# Mutations in a helical minibinder against snake erythropoietin

A phenylalanine, neighbored by a proline and two nearby arginines, distinguishes this site on snake (Serpentes) erythropoietin. The binder is a 66-residue miniprotein with two helices. All structures and binding effects here are computed, not measured.

Target sequence: MGKPGLILFLLVWGFLDPALPAPARPVCDQSVMNKFIQDASKMENEIVALCEDSCNLPEHVTVMDTRVNFPDWRAMNRSRQASEVWWGQALLSVAVGQVKTQQPRMRPFLRQLEVMESGLRSIREILRRHNAQADPQDETSTRTLSVQTVKKLFSVYSSFLRGRVNLFIASACQGNGR

Starting binder: DVELRIWYRIQYAERRAIARVRARAKRRGLSPRETERAVDEVETDFDPYEDALAEHMAAKLRRRGQ

Predicted starting complex, target first:
């Protein structure tokens, strides 16, 4: 017993549902990333000025090793690249929160830490718009770095943005055009 | 591949600098924590070169996506 009207109804229903909000568009405008990179560079410079030498953290924190292994990165599929970027921002977010609790020694850097934290929230939203999702299995294969100074923490953040995030977005937008 | 050759040159220079710092730390009897702080400083000094290469490659990908 065929139901050709049902099949047509289902096709028309899916096509004629314009009331659903448009999906969020992926972020491909380089000026957005340039802004975050410039902000990170500014924070990095302020930290250098506040710390003549690298300021020691009372307790070290763990982040992803954000330096890009270019042969490995180029060999990764898009899903693996997305997962690495997601875990990078997740580990940095936890690390920033940990450093903020190391008072009173971290009080002079609180403003810069809050700027980094806000930037990481924005990067997480950008990754969401690109459908970047964590694969739990990739967490255990992610190389990590022990960070022992405030200067290194901000350098890692700046390198994360300029490296993996920048490369992922550039690659993700290549296939989709503008 | 020019970008890959540049990357290997950066890696080589950084590894040598880190090895020199670790050797000096061992001679001076620095703690593991003091040694890793010194290594962190060297790594931070090399980050701009790696970041510039990544930015170059990202720009190259964007041009091909036009």
């Amino acid at each position: 017993m065929g139901k050709p009207g049902l099949i047509l109804f289902l096709l028309v229903w899916g096509f004629l549902d314009p009331a659903l909000p448009a999906p969020a568009r992926p972020v491909c405008d380089q000026s957005v990333m340039n802004k975050f990179i410039q902000d990170a560079s500014k924070m990095e410079n302020e930290i250098v000025a506040l710390c003549e030498d690298s300021c020691n953290l009372p307790e070290h924190v763990t982040v992803m090793d954000t330096r890009v292994n270019f042969p490995d990165w180029r060999a990764m599929n898009r899903s693996r690249q997305a997962s690495e970027v997601w875990w990078g921002q997740a580990l940095l977010s936890v690390a920033v929160g940990q450093v903020k609790t190391q008072q009173p020694r971290m009080r002079p850097f609180l403003r810069q830490l809050e700027v980094m934290e806000s930037g990481l929230r924005s990067i997480r939203e950008i990754l969401r718009r690109h459908n970047a999702q964590a694969d739990p299995q990739d967490e255990t294969s992610t190389r990590t770095l022990s960070v022992q100074t405030v200067k290194k923490l901000f350098s890692v953040y700046s390198s994360f943005l300029r490296g993996r995030v920048n490369l992922f977005i550039a690659s993700a937008c290549q296939g989709n055009g503008r | 591949d020019v970008e890959l050759r540049i990357w290997y040159r950066i890696q080589y220079a950084e590894r040598r600098a880190i090895a020199r710092v670790r050797a000096r730390a061992k001679r001076r009897g620095l703690s593991p924590r003091e040694t890793e702080r010194a290594v962190d400083e060297v790594e931070t000094d090399f980050d701009p070169y790696e970041d510039a290469l990544a930015e170059h490659m990202a720009a190259k990908l964007r041009r091909r996506g036009q």

Mutations are always in the binder. Each trial is compared with the parent, the best design so far.

## Trial 1

L4→Y changes a first-helix leucine resting on target P71; E43→G removes a second-helix salt bridge to target R67. The predicted change in binding is a large decrease. The binder docks differently, with Y4 against target F70 and G43 making little contact. The bulkier ring, lost charge or helix-loosening glycine could each be responsible.

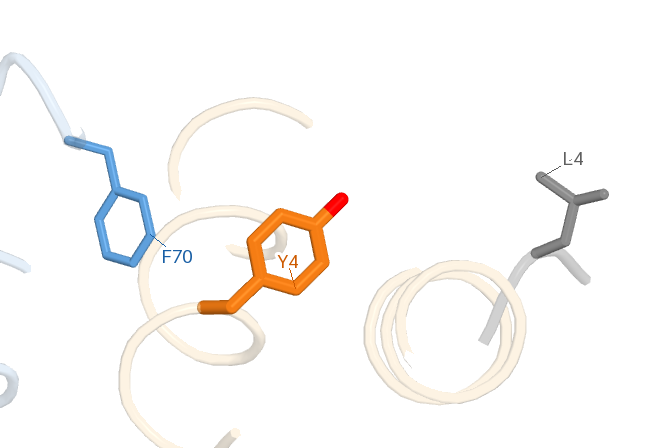
L4→Y near target F70, with the parent overlaid on the new pose (old side chain gray, new orange, target blue). Throughout, dashed lines are the polar contacts of just the one model drawn; some don't hold up in repeat predictions, and the text doesn't count them.

## Trial 2

In the second helix, P32→E alters a residue without lasting target contact, and E41→D shortens the acid paired with target K151. With these mutations the modelled complex holds about as before, and the parent stays. E32 remains unengaged and D41 only grazes target K151, suggesting that this bridge is dispensable.

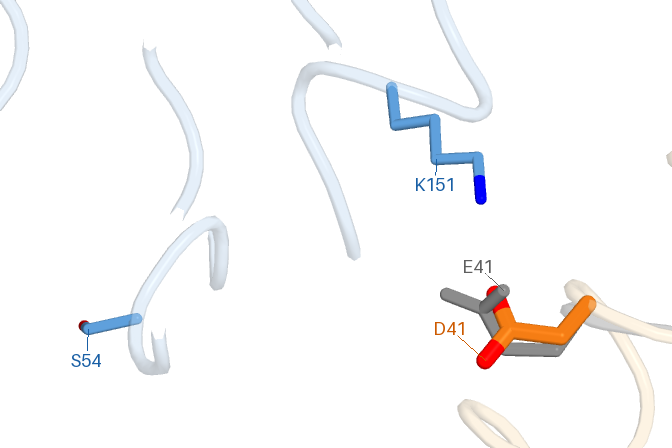
E41→D beside target S54 and K151.

## Trial 3

D51→A removes an acid bonded to target S159 and R162, while A54→K enlarges a residue touching target L167. Predicted affinity appears far lower than the parent's. No reliable pose emerges; plausibly, alanine forfeits the polar bonds or lysine crowds a hydrophobic surface.

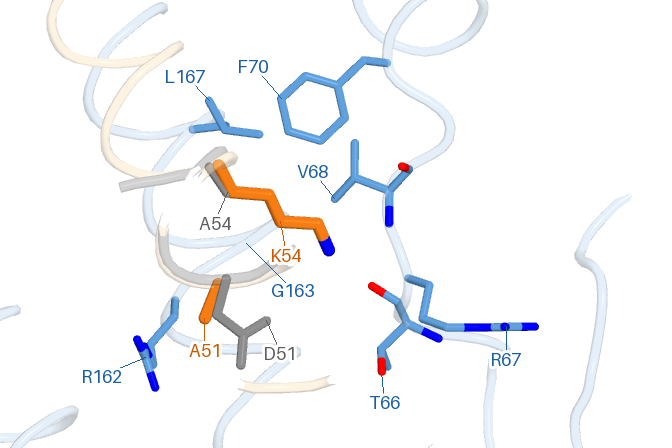
D51→A and A54→K overlaid on the parent's pose, near target F70, R162 and L167.

## Trial 4

W7→H replaces a first-helix ring that covers target N69, F70 and P71 and hydrogen-bonds to the target's V68 backbone. E41→H removes the bridge to target K151, and R64→G a marginal contact with target Q174. Computed affinity is greatly diminished. The binder cannot be placed reliably, perhaps because histidine offers less hydrophobic surface, though all three mutations may contribute.

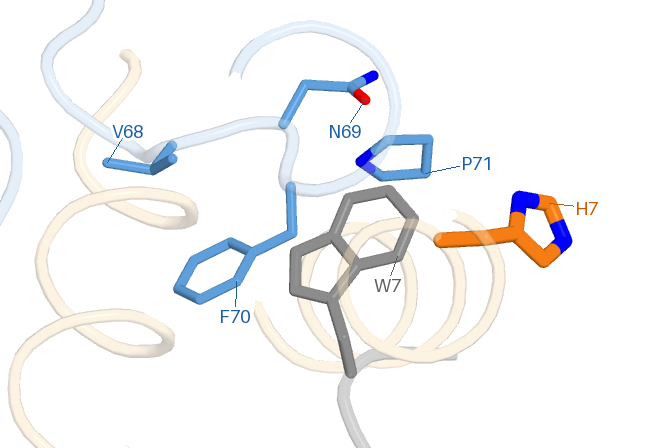
W7→H overlaid on the parent's pose, beside target V68 through P71.

## Trial 5

L4→F enlarges the residue on target P71. E36→Y and D40→E alter second-helix acids that skim target Q148 and, for D40, target K152. The prediction is that binding is flat, so none is kept. F4 reaches target F70, P71 and R74, Y36 hydrogen-bonds to the target's S146 backbone, and E40 to target Q148 and T149. These extra contacts bring no evident benefit.

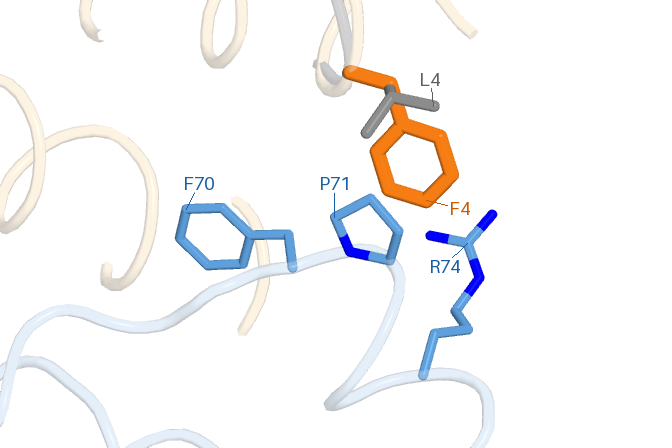
L4→F beside target F70, P71 and R74.

## Trial 6

Along the second helix, E50→R reverses a charge against target R67, A52→T alters a residue near target R162, and L53→Y one resting on target F70. Predicted binding shows little change, and the parent stands. The new residues keep the same neighbors, although binder E14 loses its bridge to target R67. These positions seem tolerant.

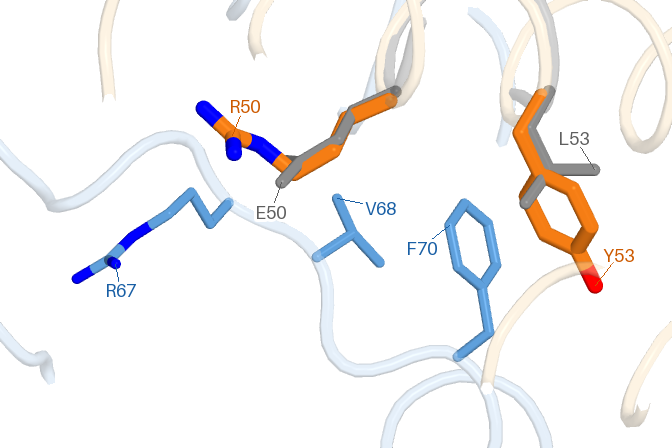
E50→R and L53→Y beside target R67, V68 and F70.

## Trial 7

D51→E lengthens the acid on target S159 and R162; R62→T shortens a residue contacting target Q30 and A170. Owing to this pair, the modelled complex weakens sharply. No dependable pose is found. Position 51 may need aspartate's exact reach, but threonine's effect cannot be separated.

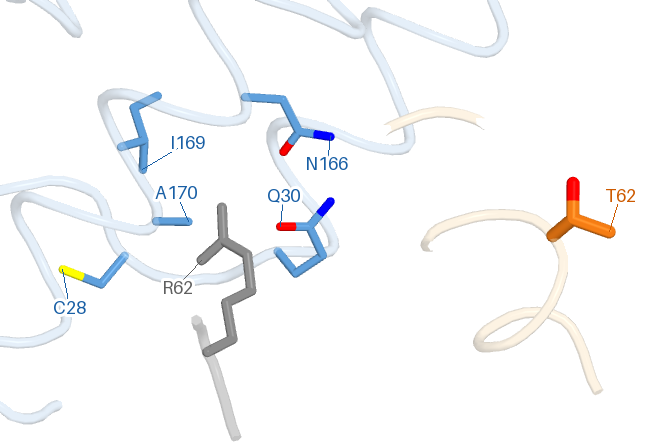
R62→T overlaid on the parent's pose, near target Q30 and A170.

## Trial 8

R37→N replaces a second-helix arginine brushing target N56. E43→Q neutralizes the partner of target R67, and D47→N that of target K152 and S155. Predicted affinity is higher, and this variant becomes the parent. N37 hydrogen-bonds to target N56 and Q148, Q43 to target K152, and N47 to target S155 and S159. Binder R33 also engages target N56 and Q148. Amides both donate and accept hydrogen bonds, which may suit this polar surface.

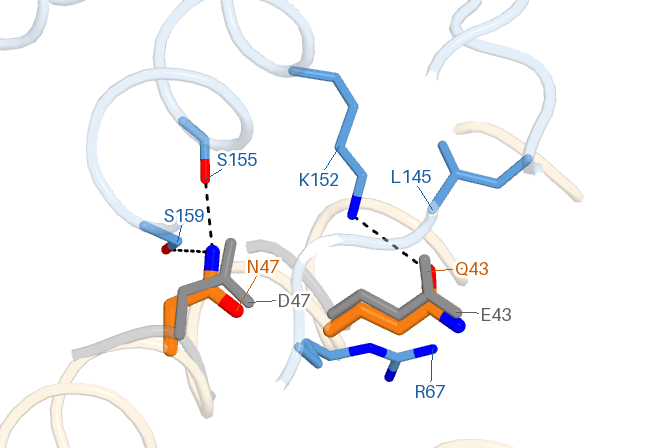
D47→N and E43→Q among target R67, K152, S155 and S159.

## Trial 9

N37→D charges the amide bonded to target N56 and Q148. E36→D shortens an acid skimming target Q148, and E50→D one near target R67 and F70. Expected affinity falls below the parent's. D37 loses both hydrogen bonds, D36 and D50 make little or no contact, and binder R33 releases the target's loops. Aspartate's inability to donate side-chain hydrogen bonds may unravel this network.

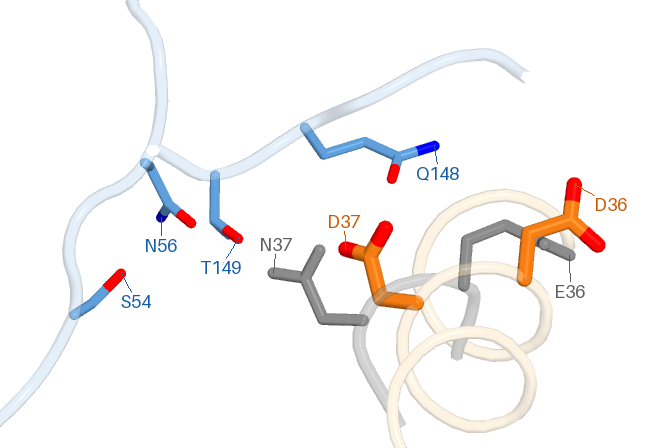
N37→D and E36→D near target N56 and Q148.

## Trial 10

Q43→E restores an acid where glutamine hydrogen-bonds to target K152; E50→Q neutralizes one lightly touching target R67 and F70. Predicted binding is up, and both mutations carry forward. Binder E43 and D40 now form salt bridges with target K152, while Q50 hydrogen-bonds to target R67. Negative charge may be better placed beside the lysine.

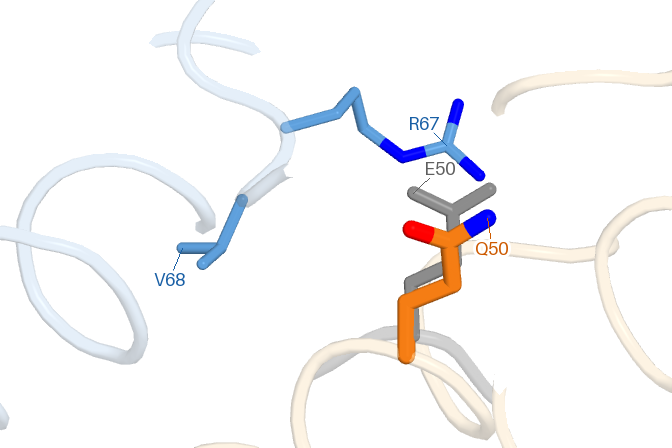
E50→Q beside target R67 and V68.

## Trial 11

E43→L and E55→L remove bridges to target K152 and R162, respectively, and N47→D alters an amide bonded to target R67, S155 and S159. The computed effect on binding is a steep decrease. The pose is uncertain, but leucines probably make poor partners for these basic side chains.

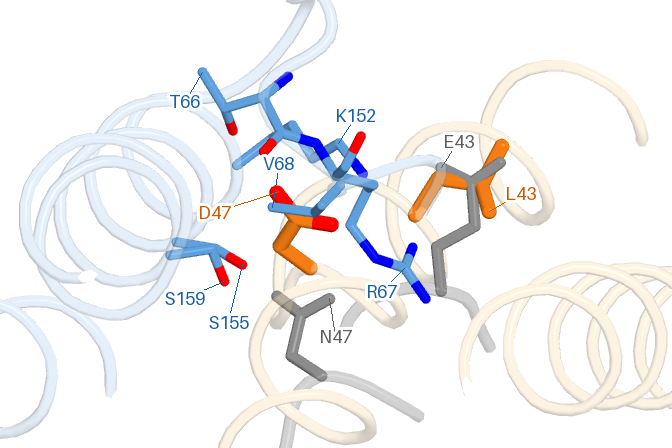
N47→D and E43→L overlaid on the parent's pose, near target R67, K152 and S155.

## Trial 12

W7→T removes the ring covering target N69 through P71. N47→D again changes the partner of target R67, S155 and S159, and D51→S shrinks that of target S159 and R162. Together they leave the modelled complex much weaker. T7 scarcely reaches the target, although D47 pairs with target K152 and S51 still bonds to target S159. Lost aromatic packing is one likely cause.

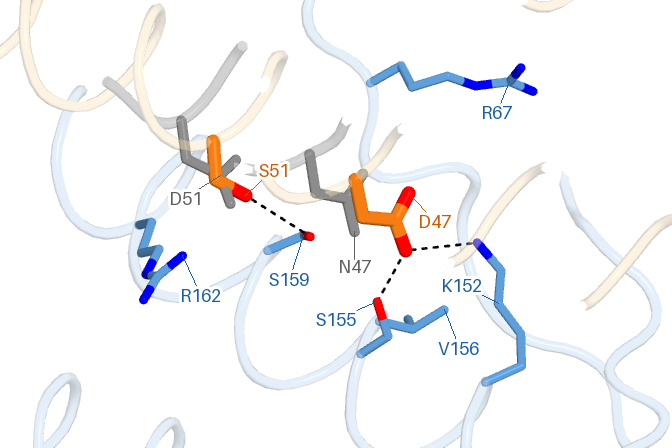
N47→D and D51→S among target K152, S155, S159 and R162.

## Trial 13

T44→I replaces a hydroxyl bonded to target S155, and P48→K a second-helix proline without stable target contact. Predicted affinity exceeds the parent's, and both are kept. I44 lies against target K151, K152 and S155, while K48 only brushes target R162. Isoleucine may exploit the lysines' hydrocarbon stems, and removing proline may steady the helix.

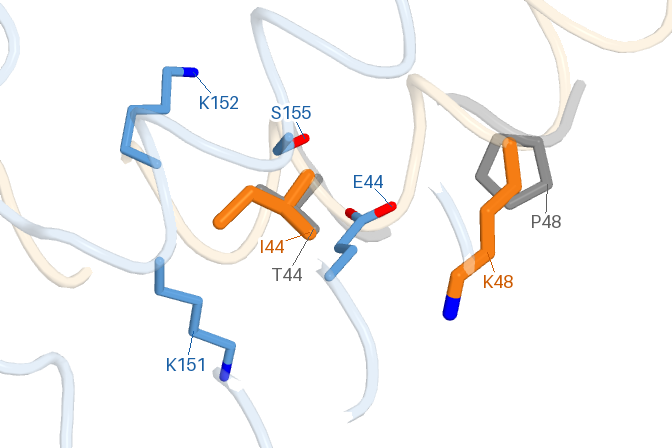
T44→I and P48→K with target E44, K151, K152 and S155.

## Trial 14

N47→D changes the amide on target S155 and S159, and R62→K the arginine on target Q30 and A170. Computed affinity is roughly retained, and the parent stays. D47 makes only glancing contacts, but K62 bonds to the target's C28 backbone and binder K48 pairs with target E44. Gains may offset losses, or asparagine may matter little here.

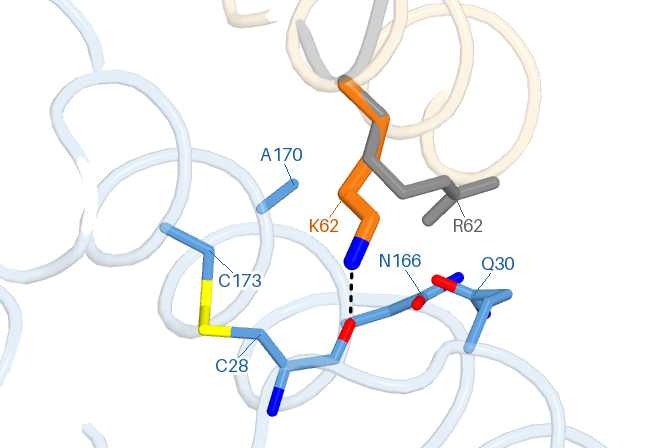
R62→K near target C28, Q30 and A170.

## Trial 15

Near the binder's C-terminus, L61→M alters a contact with target A170 and S171, R62→Y one with target Q30 and A170, and G65→H a faint one with target Q174. Predicted binding is level, and none carries forward. M61 and Y62 preserve the packing, and H65 bonds to the target's C173 backbone. This end seems to accept varied large side chains.

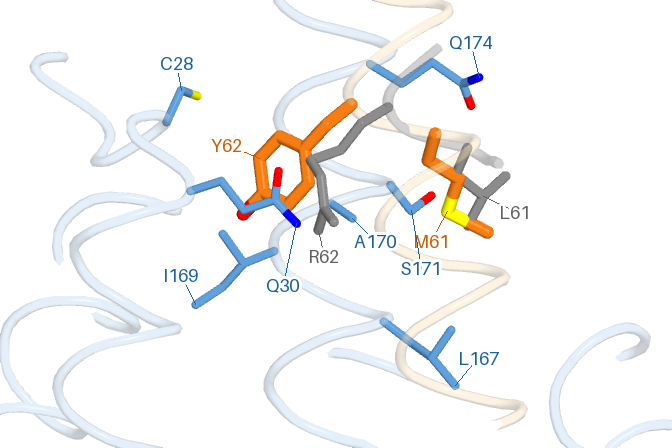
R62→Y and L61→M near target Q30, A170, S171 and Q174.

## Trial 16

W7→Y exchanges the ring on target V68 through P71, and E41→D shortens the partner of target K151. The expected change in binding is negligible, leaving the parent in place. D41 keeps the bridge, and Y7 keeps the packing without the backbone hydrogen bond, suggesting that ring surface matters more than that bond.

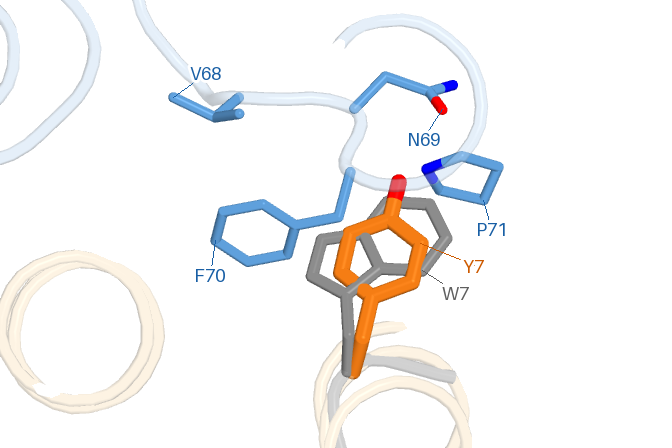
W7→Y beside target V68 through P71.

## Trial 17

W7→V removes that same ring, R33→M replaces an arginine holding target N56, L57 and Q148, and R64→H alters a residue grazing target Q174. With these mutations the modelled complex weakens. V7 retains only target F70 and M33 only target N56, while H64 stays peripheral. Reduced packing and lost loop hydrogen bonds may both contribute.

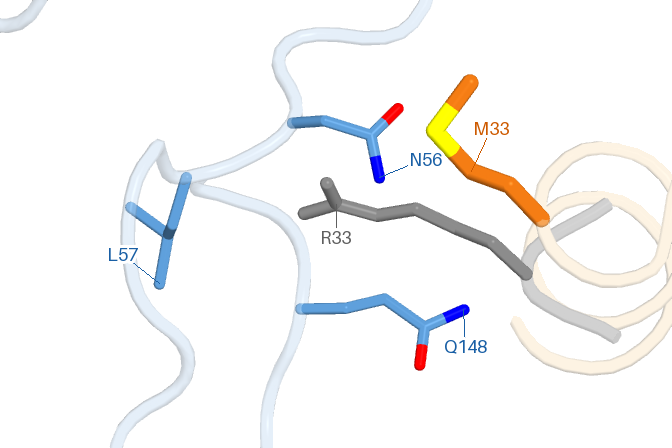
R33→M beside target N56, L57 and Q148.

## Final design and target preferences

The best design comes from trial 13 and carries R37→N, T44→I, D47→N, P48→K and E50→Q. Its interface is modelled with confidence, and its predicted binding is far better than the starting binder's.

Final binder: DVELRIWYRIQYAERRAIARVRARAKRRGLSPRETENAVDEVEIDFNKYQDALAEHMAAKLRRRGQ

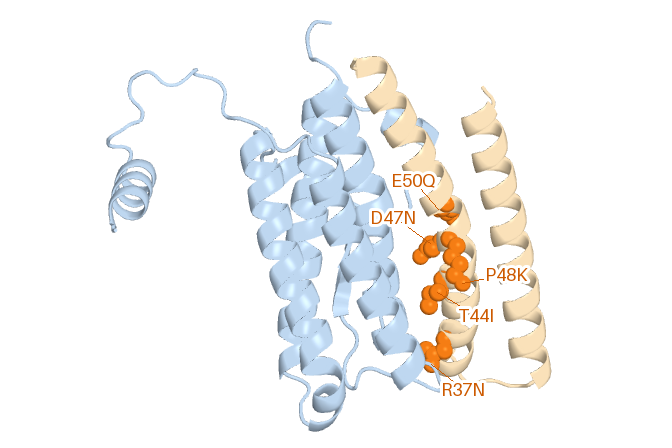
The final complex, with the target pale blue, the binder pale orange and side chains differing from the start as orange spheres.

Because mutations come in groups, individual preferences remain inferences. The predictions favor a large aromatic, tryptophan or tyrosine, at binder position 7, with nonpolar residues at 4, 53, 54 and 57 around target F70. They favor hydrogen-bond donors at binder 33 and 37 for the target's N56 and Q148 loops, and acids at binder 40, 43, 51 and 55 facing target K152 and R162. Isoleucine at 44, a proline-free position 48 and amides at 47 and 50 accompany predicted gains, although aspartate at 47 can be tolerated, as can other large residues at 61 and 62.

The predictions disfavor variants that put histidine or a small residue at binder position 7, replace D51, put lysine at 54, strip the donors from 33 or 37, or remove the polar side chains at 43 and 55.